User: What surface does this nanobody cover on its target, an ESAT-6 secretion system EspG family protein from Pseudonocardiaceae?

Target: MSARPDFALSAAEFDLVHDALGLGRPPFPLEVPSRGATMEERAELADEAYRALSERGLADGRRLDPGLEQLLRLLTEHDTSVDAVGHLHRPVRALAAADRNTGVLAEVAADEVSLTEIRPTALAMSIVGVLPPGEPGQLRGVSMPRDTLTRALAEDDEDPFGGDLDEEVALTRAGLPAHDAATFTELVNSRCAGGQFGVSHRSMRASTLVNWFDTNQGRYLMTSEGSWLSITPADNRRIEHRLADVLSAVA

Starting nanobody: QVQLVESGGGLVQPGGSLRLSCAASGFPPDLRIFLPLGWFRQAPGQGLEAVAAILVISGYTYYADSVKGRFTISRDNSKNTLYLQMNSLRAEDTAVYYCAAKRFFRRNPGEPSDYWGQGTLVTVSS

Co-folded model of the target and the binder:
């Protein structure tokens, strides 16, 4: 049995209610199309949205359920968040956000926005839980200096769009051992699904790279820390631990 | 479906400034680190010219000699939006400007290696 969210709004309801609360546009990656061509039309659509919510017991006139309103406000104003965007069989767009007292997980899927209250300490666990389970990949990992990748792909005023590049050869010429260049190239070329996580603290999104991807033979975590880029086999538990480390570093 | 949508073009006097934006959508987020993002332009009767590019993972930037010191490429990490700030514009900068992305590393056979926007017209004239 999968857990159900605490609240579910249509994308239209989310757009209109989020704006009606004075919260502006939804935070990345929860953007949904703006409804209505005029302010008058938007006002009428907002009335419809509140009526629909009232029929479901989530509003009384223009007064939202207090729990729903709390979670909507927390998406916009919080201390710490983890965003997720990815592509599997469908787009993945989610945000886990928390202040000292409360956390929220929001997901956009199938023209719907779901909201779940979470513990404020459960950001990493909750956001990784959006991903399906995956087994660690079967190829060993590879690491390199980021500058090695840069030299392989672009150098000294060269147009990175130019020519047909043999990337594996270019990595070797930039100093990566041939075995590692072959493994890196095989892993990157075999991607069939993947995504990224971003950690933000006090409205500053950390530059730390936390990416994951699937191949036919398992899941990998790609990270950048300091001057190094690494690809390692990973299941969701390892991804969660990496995100917990990034969250700890920004606190 | 991958889409690149440019905006911010228009008419401007010599010496003026414009900022172009490119909204990128539909890219698998795991691919962003291997994607040069860039701007190209095509003046009337001319071939396509690379103007500026950025390699996401390192922040490496490329500029054509004709625009160095006048144009600045940048991006918004969270929104996958690419910008081109164009200052000290000259008549010879008149062109249709295209946003582009290139995939390094092999993908499934038949996938495009390049993605292009529809273009935005910049006219520099008194």
């Amino acid at each position: 049995m999968s857990a159900r969210p605490d609240f579910a709004l249509s994308a239209a309801e989310f757009d209109l209610v989020h704006d009606a609360l004075g919260l502006g546009r939804p935070p990345f990656p929860l953007e949904v199309p703006s409804r209505g061509a005029t302010m008058e039309e938007r006002a009428e659509l907002a009335d419809e949205a509140y009526r629909a919510l009232s029929e479901r017991g989530l509003a009384d006139g223009r007064r939202l359920d207090p729990g729903l309103e709390q979670l909507l406000r927390l998406l916009t104003e919080h201390d710490t968040s983890v965003d997720a965007v990815g592509h599997l069989h469908r787009p993945v767009r989610a945000l886990a956000a928390a202040d000292r007292n409360t956390g929220v997980l929001a997901e956009v899927a199938a023209d719907e926005v779901s909201l779940t209250e979470i513990r404020p300490t459960a950001l990493a666990m909750s956001i990784v839980g959006v991903l399906p389970p995956g087994e660690p990949g079967q190829l060993r990992g590879v690491s390199m200096p980021r500058d090695t990748l840069t030299r392989a792909l672009a150098e000294d005023d060269e147009d990175p769009f130019g020519g047909d590049l043999d990337e594996e050869v270019a990595l070797t010429r930039a100093g990566l051992p041939a075995h590692d260049a072959a493994t890196f190239t095989e892993l990157v070329n075999s991607r069939c699904a993947g995504g990224q996580f971003g950690v933000s603290h006090r409205s500053m999104r950390a530059s730390t790279l936390v990416n994951w991807f699937d191949t036919n033979q398992g899941r990998y975590l790609m990270t950048s820390e300091g001057s190094w880029l690494s690809i390692t086999p990973a299941d969701n538990r390892r991804i969660e631990h990496r995100l917990a480390d990034v969250l700890s570093a920004v606190a | 479906q991958v889409q690149l949508v440019e905006s911010g073009g228009g008419l401007v006097q010599p010496g003026g400034s414009l900022r172009l934006s490119c909204a990128a959508s539909g890219f698998p987020p795991d691919l962003r680190i291997f994607l040069p993002l860039g701007w190209f332009r095509q003046a009337p009767g001319q071939g396509l010219e690379a103007v500026a590019a950025i390699l996401v993972i390192s922040g490496y930037t490329y500029y054509a000699d004709s625009v160095k010191g006048r144009f600045t490429i940048s991006r918004d990490n969270s929104k996958n939006t690419l910008y081109l700030q164009m200052n000290s514009l000259r008549a010879e900068d008149t062109a249709v400007y295209y946003c582009a992305a290139k995939r390094f590393f092999r993908r499934n056979p038949g996938e495009p290696s390049d993605y292009w926007g529809q273009g935005t017209l910049v006219t520099v004239s008194s």

Reply: It covers a hydrophobic patch on the target's helices (L149, L153, F184, V188), an acidic loop bearing P160 and F161, and strands near R191. Numbering is sequential along each chain, with no antibody scheme. The complexes are models, so every contact and binding outcome is computed rather than measured.

User: What does the first round, K102E in CDR3, do?

Reply: It is predicted to impair binding severely, so the starting design remains the current lead. Binder K102 lies against target F161 and hydrogen-bonds to the G163 backbone. With glutamate, no reliable pose emerges, perhaps because the acidic loop repels it.

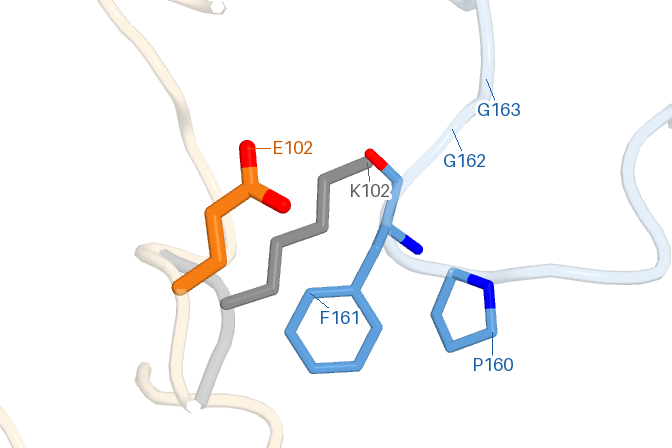
K102E beside target P160 to G163, with the old side chain gray, the new one orange and target residues blue. Here and below, any dashes link polar atoms that lie close in one sampled model; the text follows the consensus of the predictions, so the two can differ.

User: And D30E in CDR1?

Reply: This substitution is predicted to improve binding and is carried forward. Glutamate keeps aspartate's salt bridge to target R191 and adds hydrogen bonds to target H87 and the G195 backbone, plausibly through its longer reach.

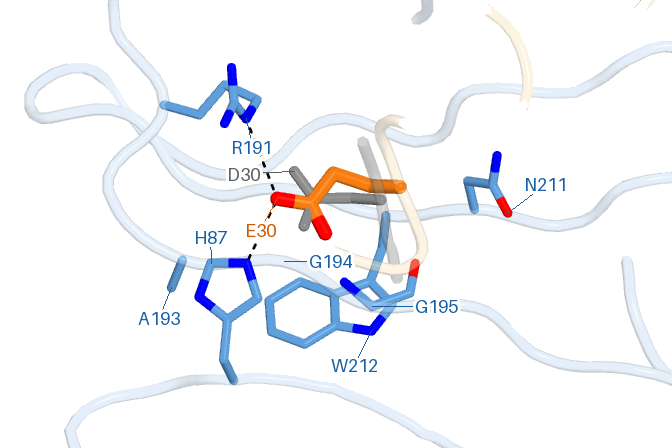
D30E with target H87, R191, G194 and G195.

User: How about L37K, also in CDR1?

Reply: It is predicted to impair binding and is dropped. Leucine only grazes target F161, while lysine finds no lasting partner and the nanobody sits differently. The charge may disturb the binder's own packing.

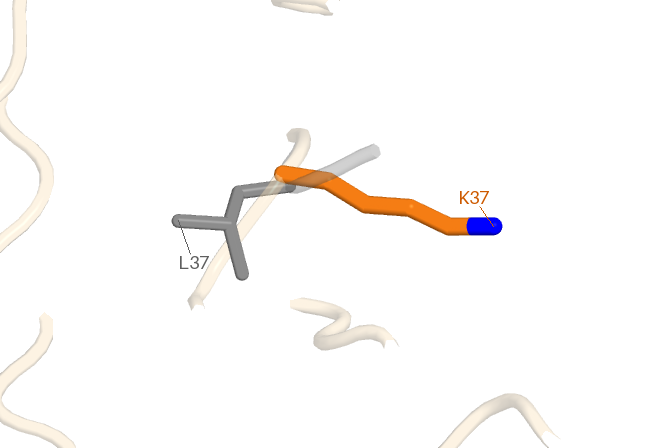
L37K, with the old binder laid onto the new pose.

User: What comes of R107T/D114I in CDR3?

Reply: A large improvement in binding is predicted, making this the current lead. Binder position 107 trades a hydrogen bond to the target N189 backbone for a light touch on R191. Isoleucine settles against target F161, where aspartate has no stable contact. Added hydrophobic contact or reduced charge repulsion could contribute, but neither substitution is tested alone.

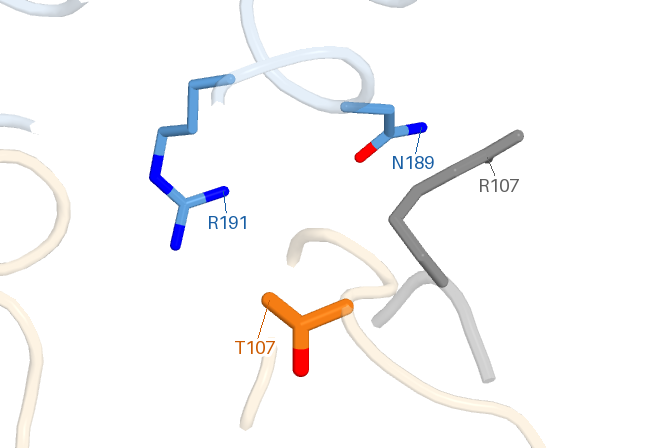
R107T near target N189 and R191.

User: What about I57V/Y62F in CDR2?

Reply: Predicted binding is essentially unchanged, so the current lead stands. Valine still meets target R146 and L149, adding a backbone hydrogen bond to R146, and phenylalanine covers target E158 to P160 as tyrosine does. Binder I33 loses target M222.

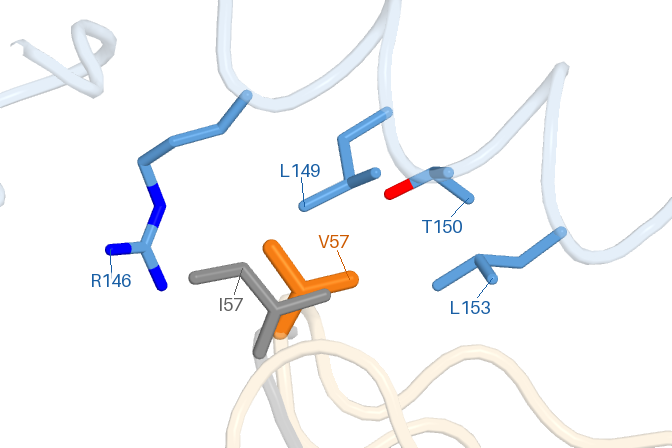
I57V among target R146, L149, T150 and L153.

User: And Y62F alone?

Reply: Again predicted binding holds level, and tyrosine stays. The ring loses target E158 but keeps D159 and P160, suggesting that the hydroxyl adds little.

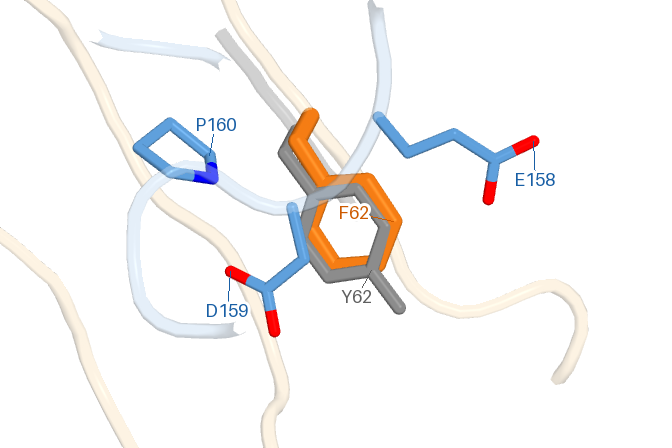
Y62F beside target E158, D159 and P160.

User: How does A100M in CDR3 fare?

Reply: Methionine is predicted to impair binding and is set aside. Both side chains touch target F161, but binder F34 loses target V188, and binder P36 and L55 lose target P160. The extra bulk probably nudges the surfaces apart.

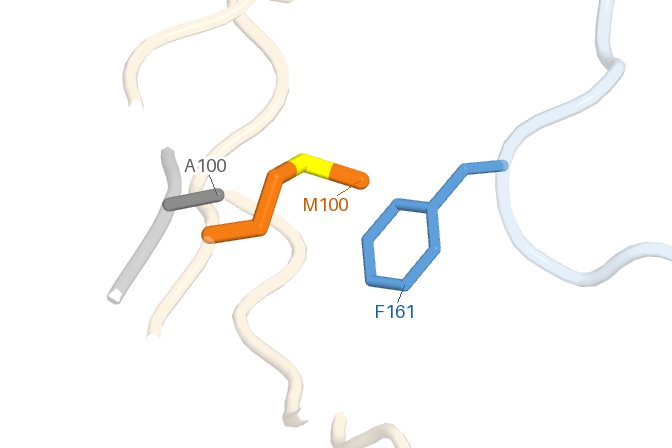
A100M next to target F161.

User: What happens with Y60W/Y62V in CDR2?

Reply: Little changes in predicted binding, and neither is kept. Tryptophan lacks tyrosine's hydrogen bonds to the target D157 and E158 backbones but rests on A154, D157 and P160. Valine merely brushes the loop that binder Y62 covers. This region appears tolerant.

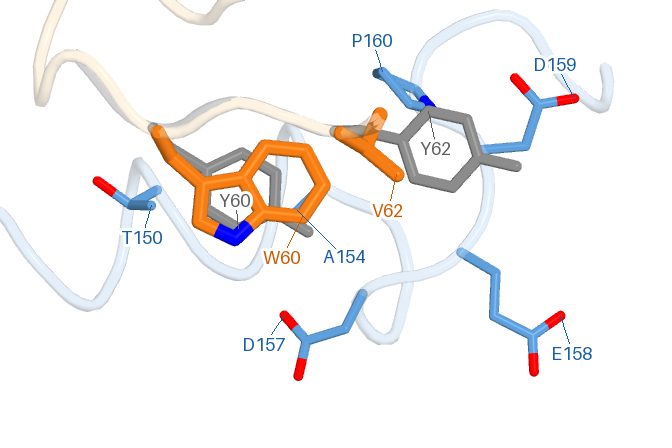
Y60W/Y62V with target T150, A154 and D157 to P160.

User: And S58T/Y62F in the same loop?

Reply: The pair is predicted to impair binding and is discarded. Threonine retains serine's hydrogen bond to target T150 and adds contact with R146, while phenylalanine keeps tyrosine's partners. Since Y62F alone is neutral, S58T is the likelier cause, though the contacts do not show why.

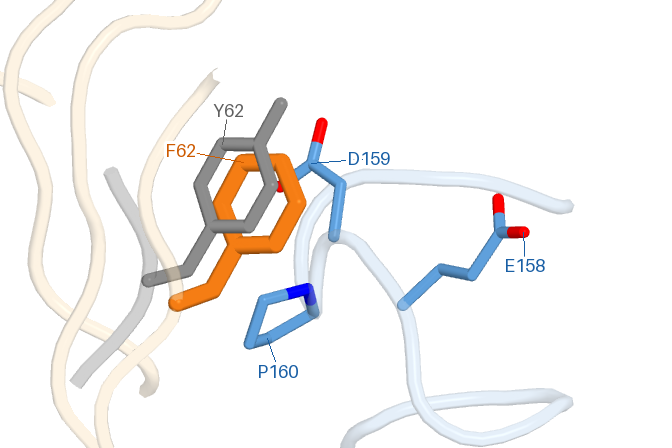
Y62F alongside target E158, D159 and P160.

User: What does E30S/F104D do, across CDR1 and CDR3?

Reply: It is predicted to impair binding greatly, so the current lead stays. Serine gives up the salt bridge to target R191. Aspartate forms its own there, but phenylalanine's contacts with target L153, E167 and A170 vanish. The new bridge apparently cannot repay the combined losses.

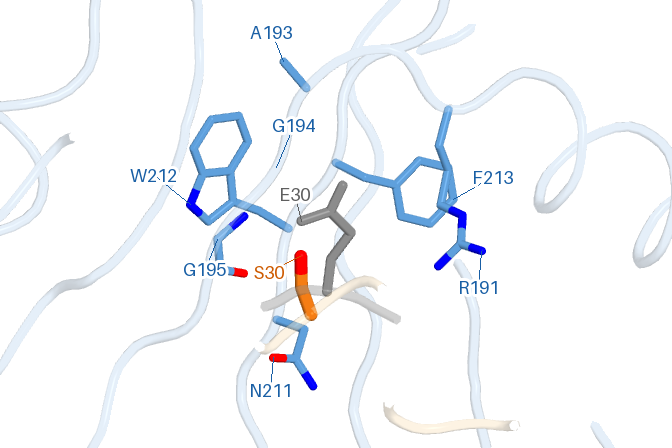
E30S with target R191, G195 and N211.

User: How about F34W/P36R in CDR1?

Reply: Together they are predicted to improve binding, and both join the current lead. Tryptophan keeps phenylalanine's contacts with target L149, F184, V188 and M222 and also reaches L153. Arginine preserves proline's contacts with target P160 and F161, adding A154 and a salt bridge to D157. A broader ring seems suited to the hydrophobic patch, and a positive charge to the acidic loop. Binder E30, meanwhile, slips away from target R191.

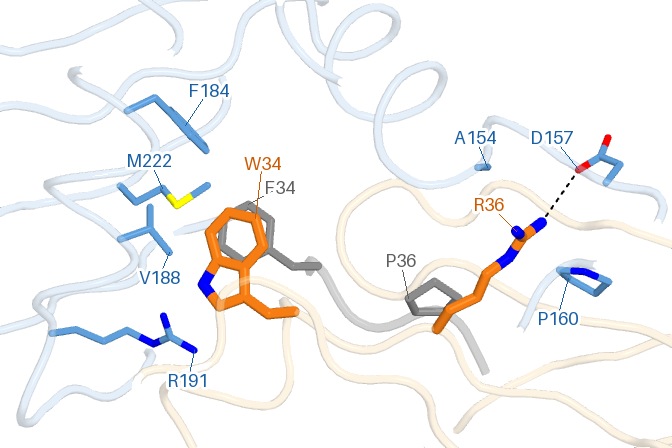
F34W/P36R with target D157, P160, F161, F184, V188 and M222.

User: And I114F in CDR3?

Reply: Binding is predicted to stay about the same, so isoleucine remains. Either side chain reaches target F161, but with phenylalanine, binder R36 and F40 lose that contact while binder A53 gains it. Packing seems merely redistributed.

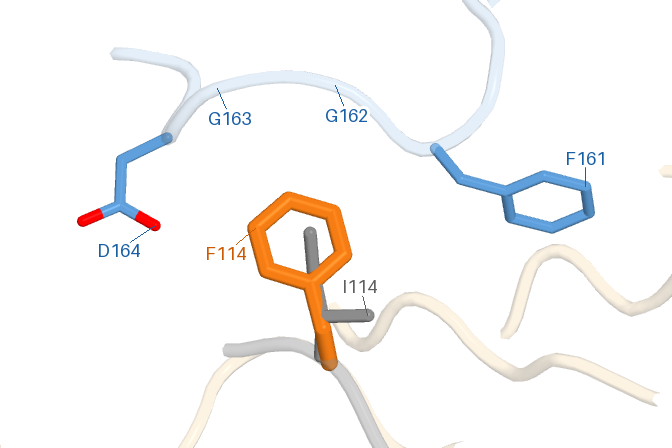
I114F beside target F161 to D164.

User: What follows from P29L/L55D, in CDR1 and CDR2?

Reply: Impaired binding is predicted, and neither is adopted. Leucine sits on target V85 and G86 as proline does. Binder L55 lies against target T150 and L153, whereas aspartate hardly reaches L153, and binder S58 loses its hydrogen bond to target T150. A charge may be unwelcome on this largely nonpolar spot, though P29L could share the blame.

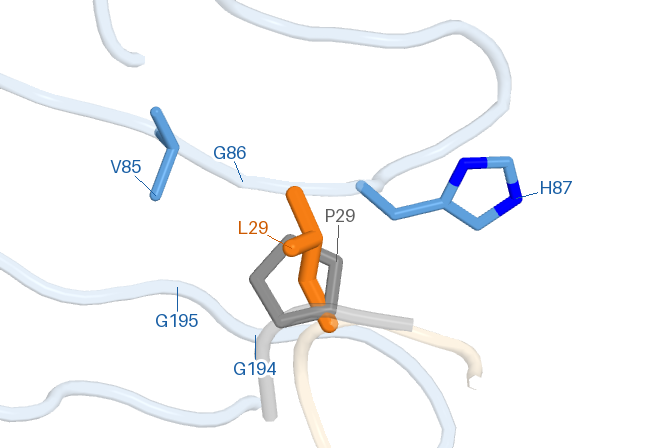
P29L near target V85, G86 and H87.

User: And L55N/F105M, in CDR2 and CDR3?

Reply: This round is predicted to impair binding sharply, leaving the current lead in place. Binder F105 normally nestles among target L153, E167, F184, T185 and V188, with binder L55 also on L153. The variant cannot be placed with confidence, possibly because two hydrophobic supports weaken at once.

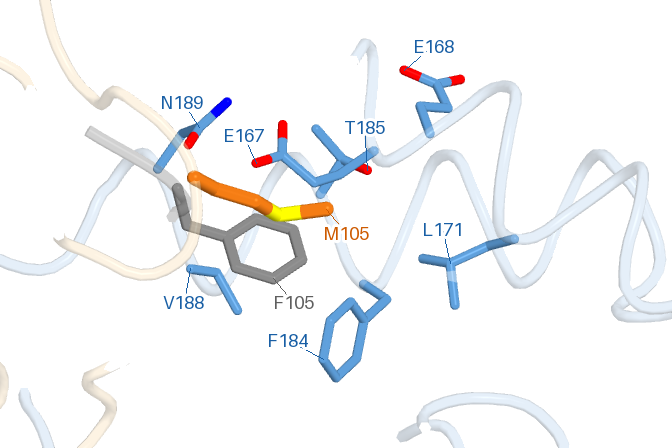
F105M with target E167, F184, T185 and V188.

User: What about the CDR1 reversions E30D/W34F?

Reply: They leave predicted binding roughly unchanged and are not retained. Aspartate regains the salt bridge to target R191, while phenylalanine loses target L149, L153 and F184 and picks up R191. These shifts may offset each other. The result also hints that binder R36 matters to the earlier gain, without isolating it.

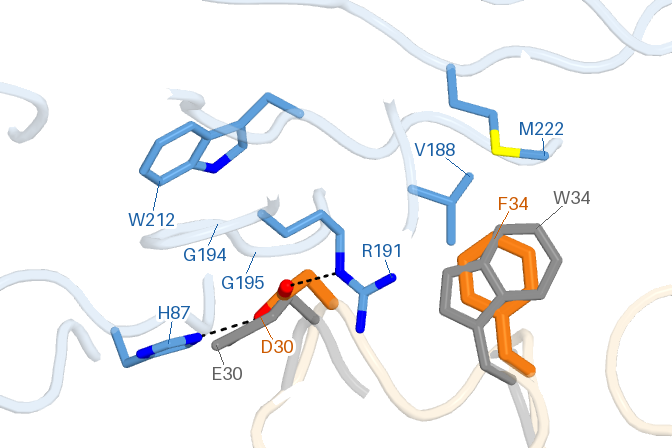
E30D/W34F with target V188, R191, G194 and M222.

User: How does P29S/L55H do, in CDR1 and CDR2?

Reply: It is predicted to impair binding and is passed over. Serine keeps proline's contacts and adds a hydrogen bond to the target G86 backbone. Histidine holds target L153 but exchanges T150 for A154, while binder W34 and R36 lose target L153 and A154, respectively. Histidine may crowd its neighbors, although the two substitutions cannot be separated.

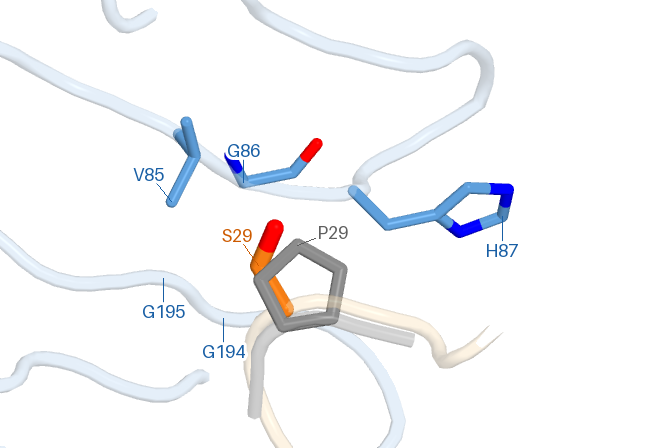
P29S beside target V85, G86 and H87.

User: Which design comes out best overall?

Reply: The current lead, carrying D30E/F34W/P36R/R107T/D114I. It is predicted to bind far better than the start, with a confidently modeled interface.

Final nanobody: QVQLVESGGGLVQPGGSLRLSCAASGFPPELRIWLRLGWFRQAPGQGLEAVAAILVISGYTYYADSVKGRFTISRDNSKNTLYLQMNSLRAEDTAVYYCAAKRFFRTNPGEPSIYWGQGTLVTVSS

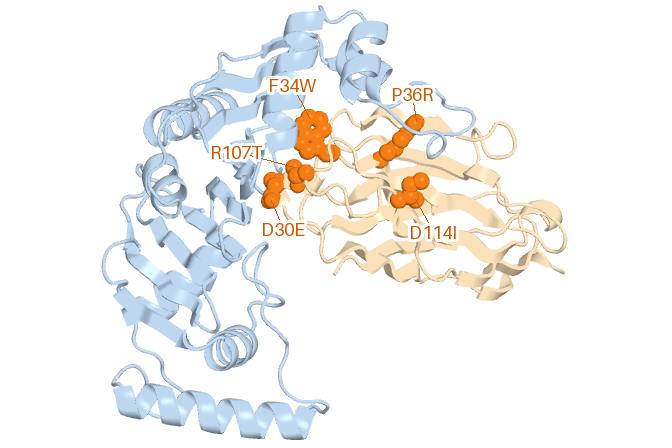
The whole final complex, with the target pale blue, the binder pale orange and side chains that differ from the start as orange spheres.

User: So what does this target want from a binder?

Reply: The predictions favor hydrophobic cover for the target's helices: aromatic rings at binder positions 34, 104 and 105, and leucine at 55, though that evidence comes from paired substitutions. Around target F161 and its acidic loop, they favor a small residue at binder position 100, a hydrophobic one at 114, and positive charges at 36 and 102. Near target R191, the favored designs carry an acid at binder position 30 and neutral threonine at 107. Binder positions 57, 60 and 62 tolerate the changes tried.

On the binder, the predictions argue against an acid at 102, lysine at 37 and bulk at 100, and less certainly against polar residues at 55, an acid at 104 and threonine at 58.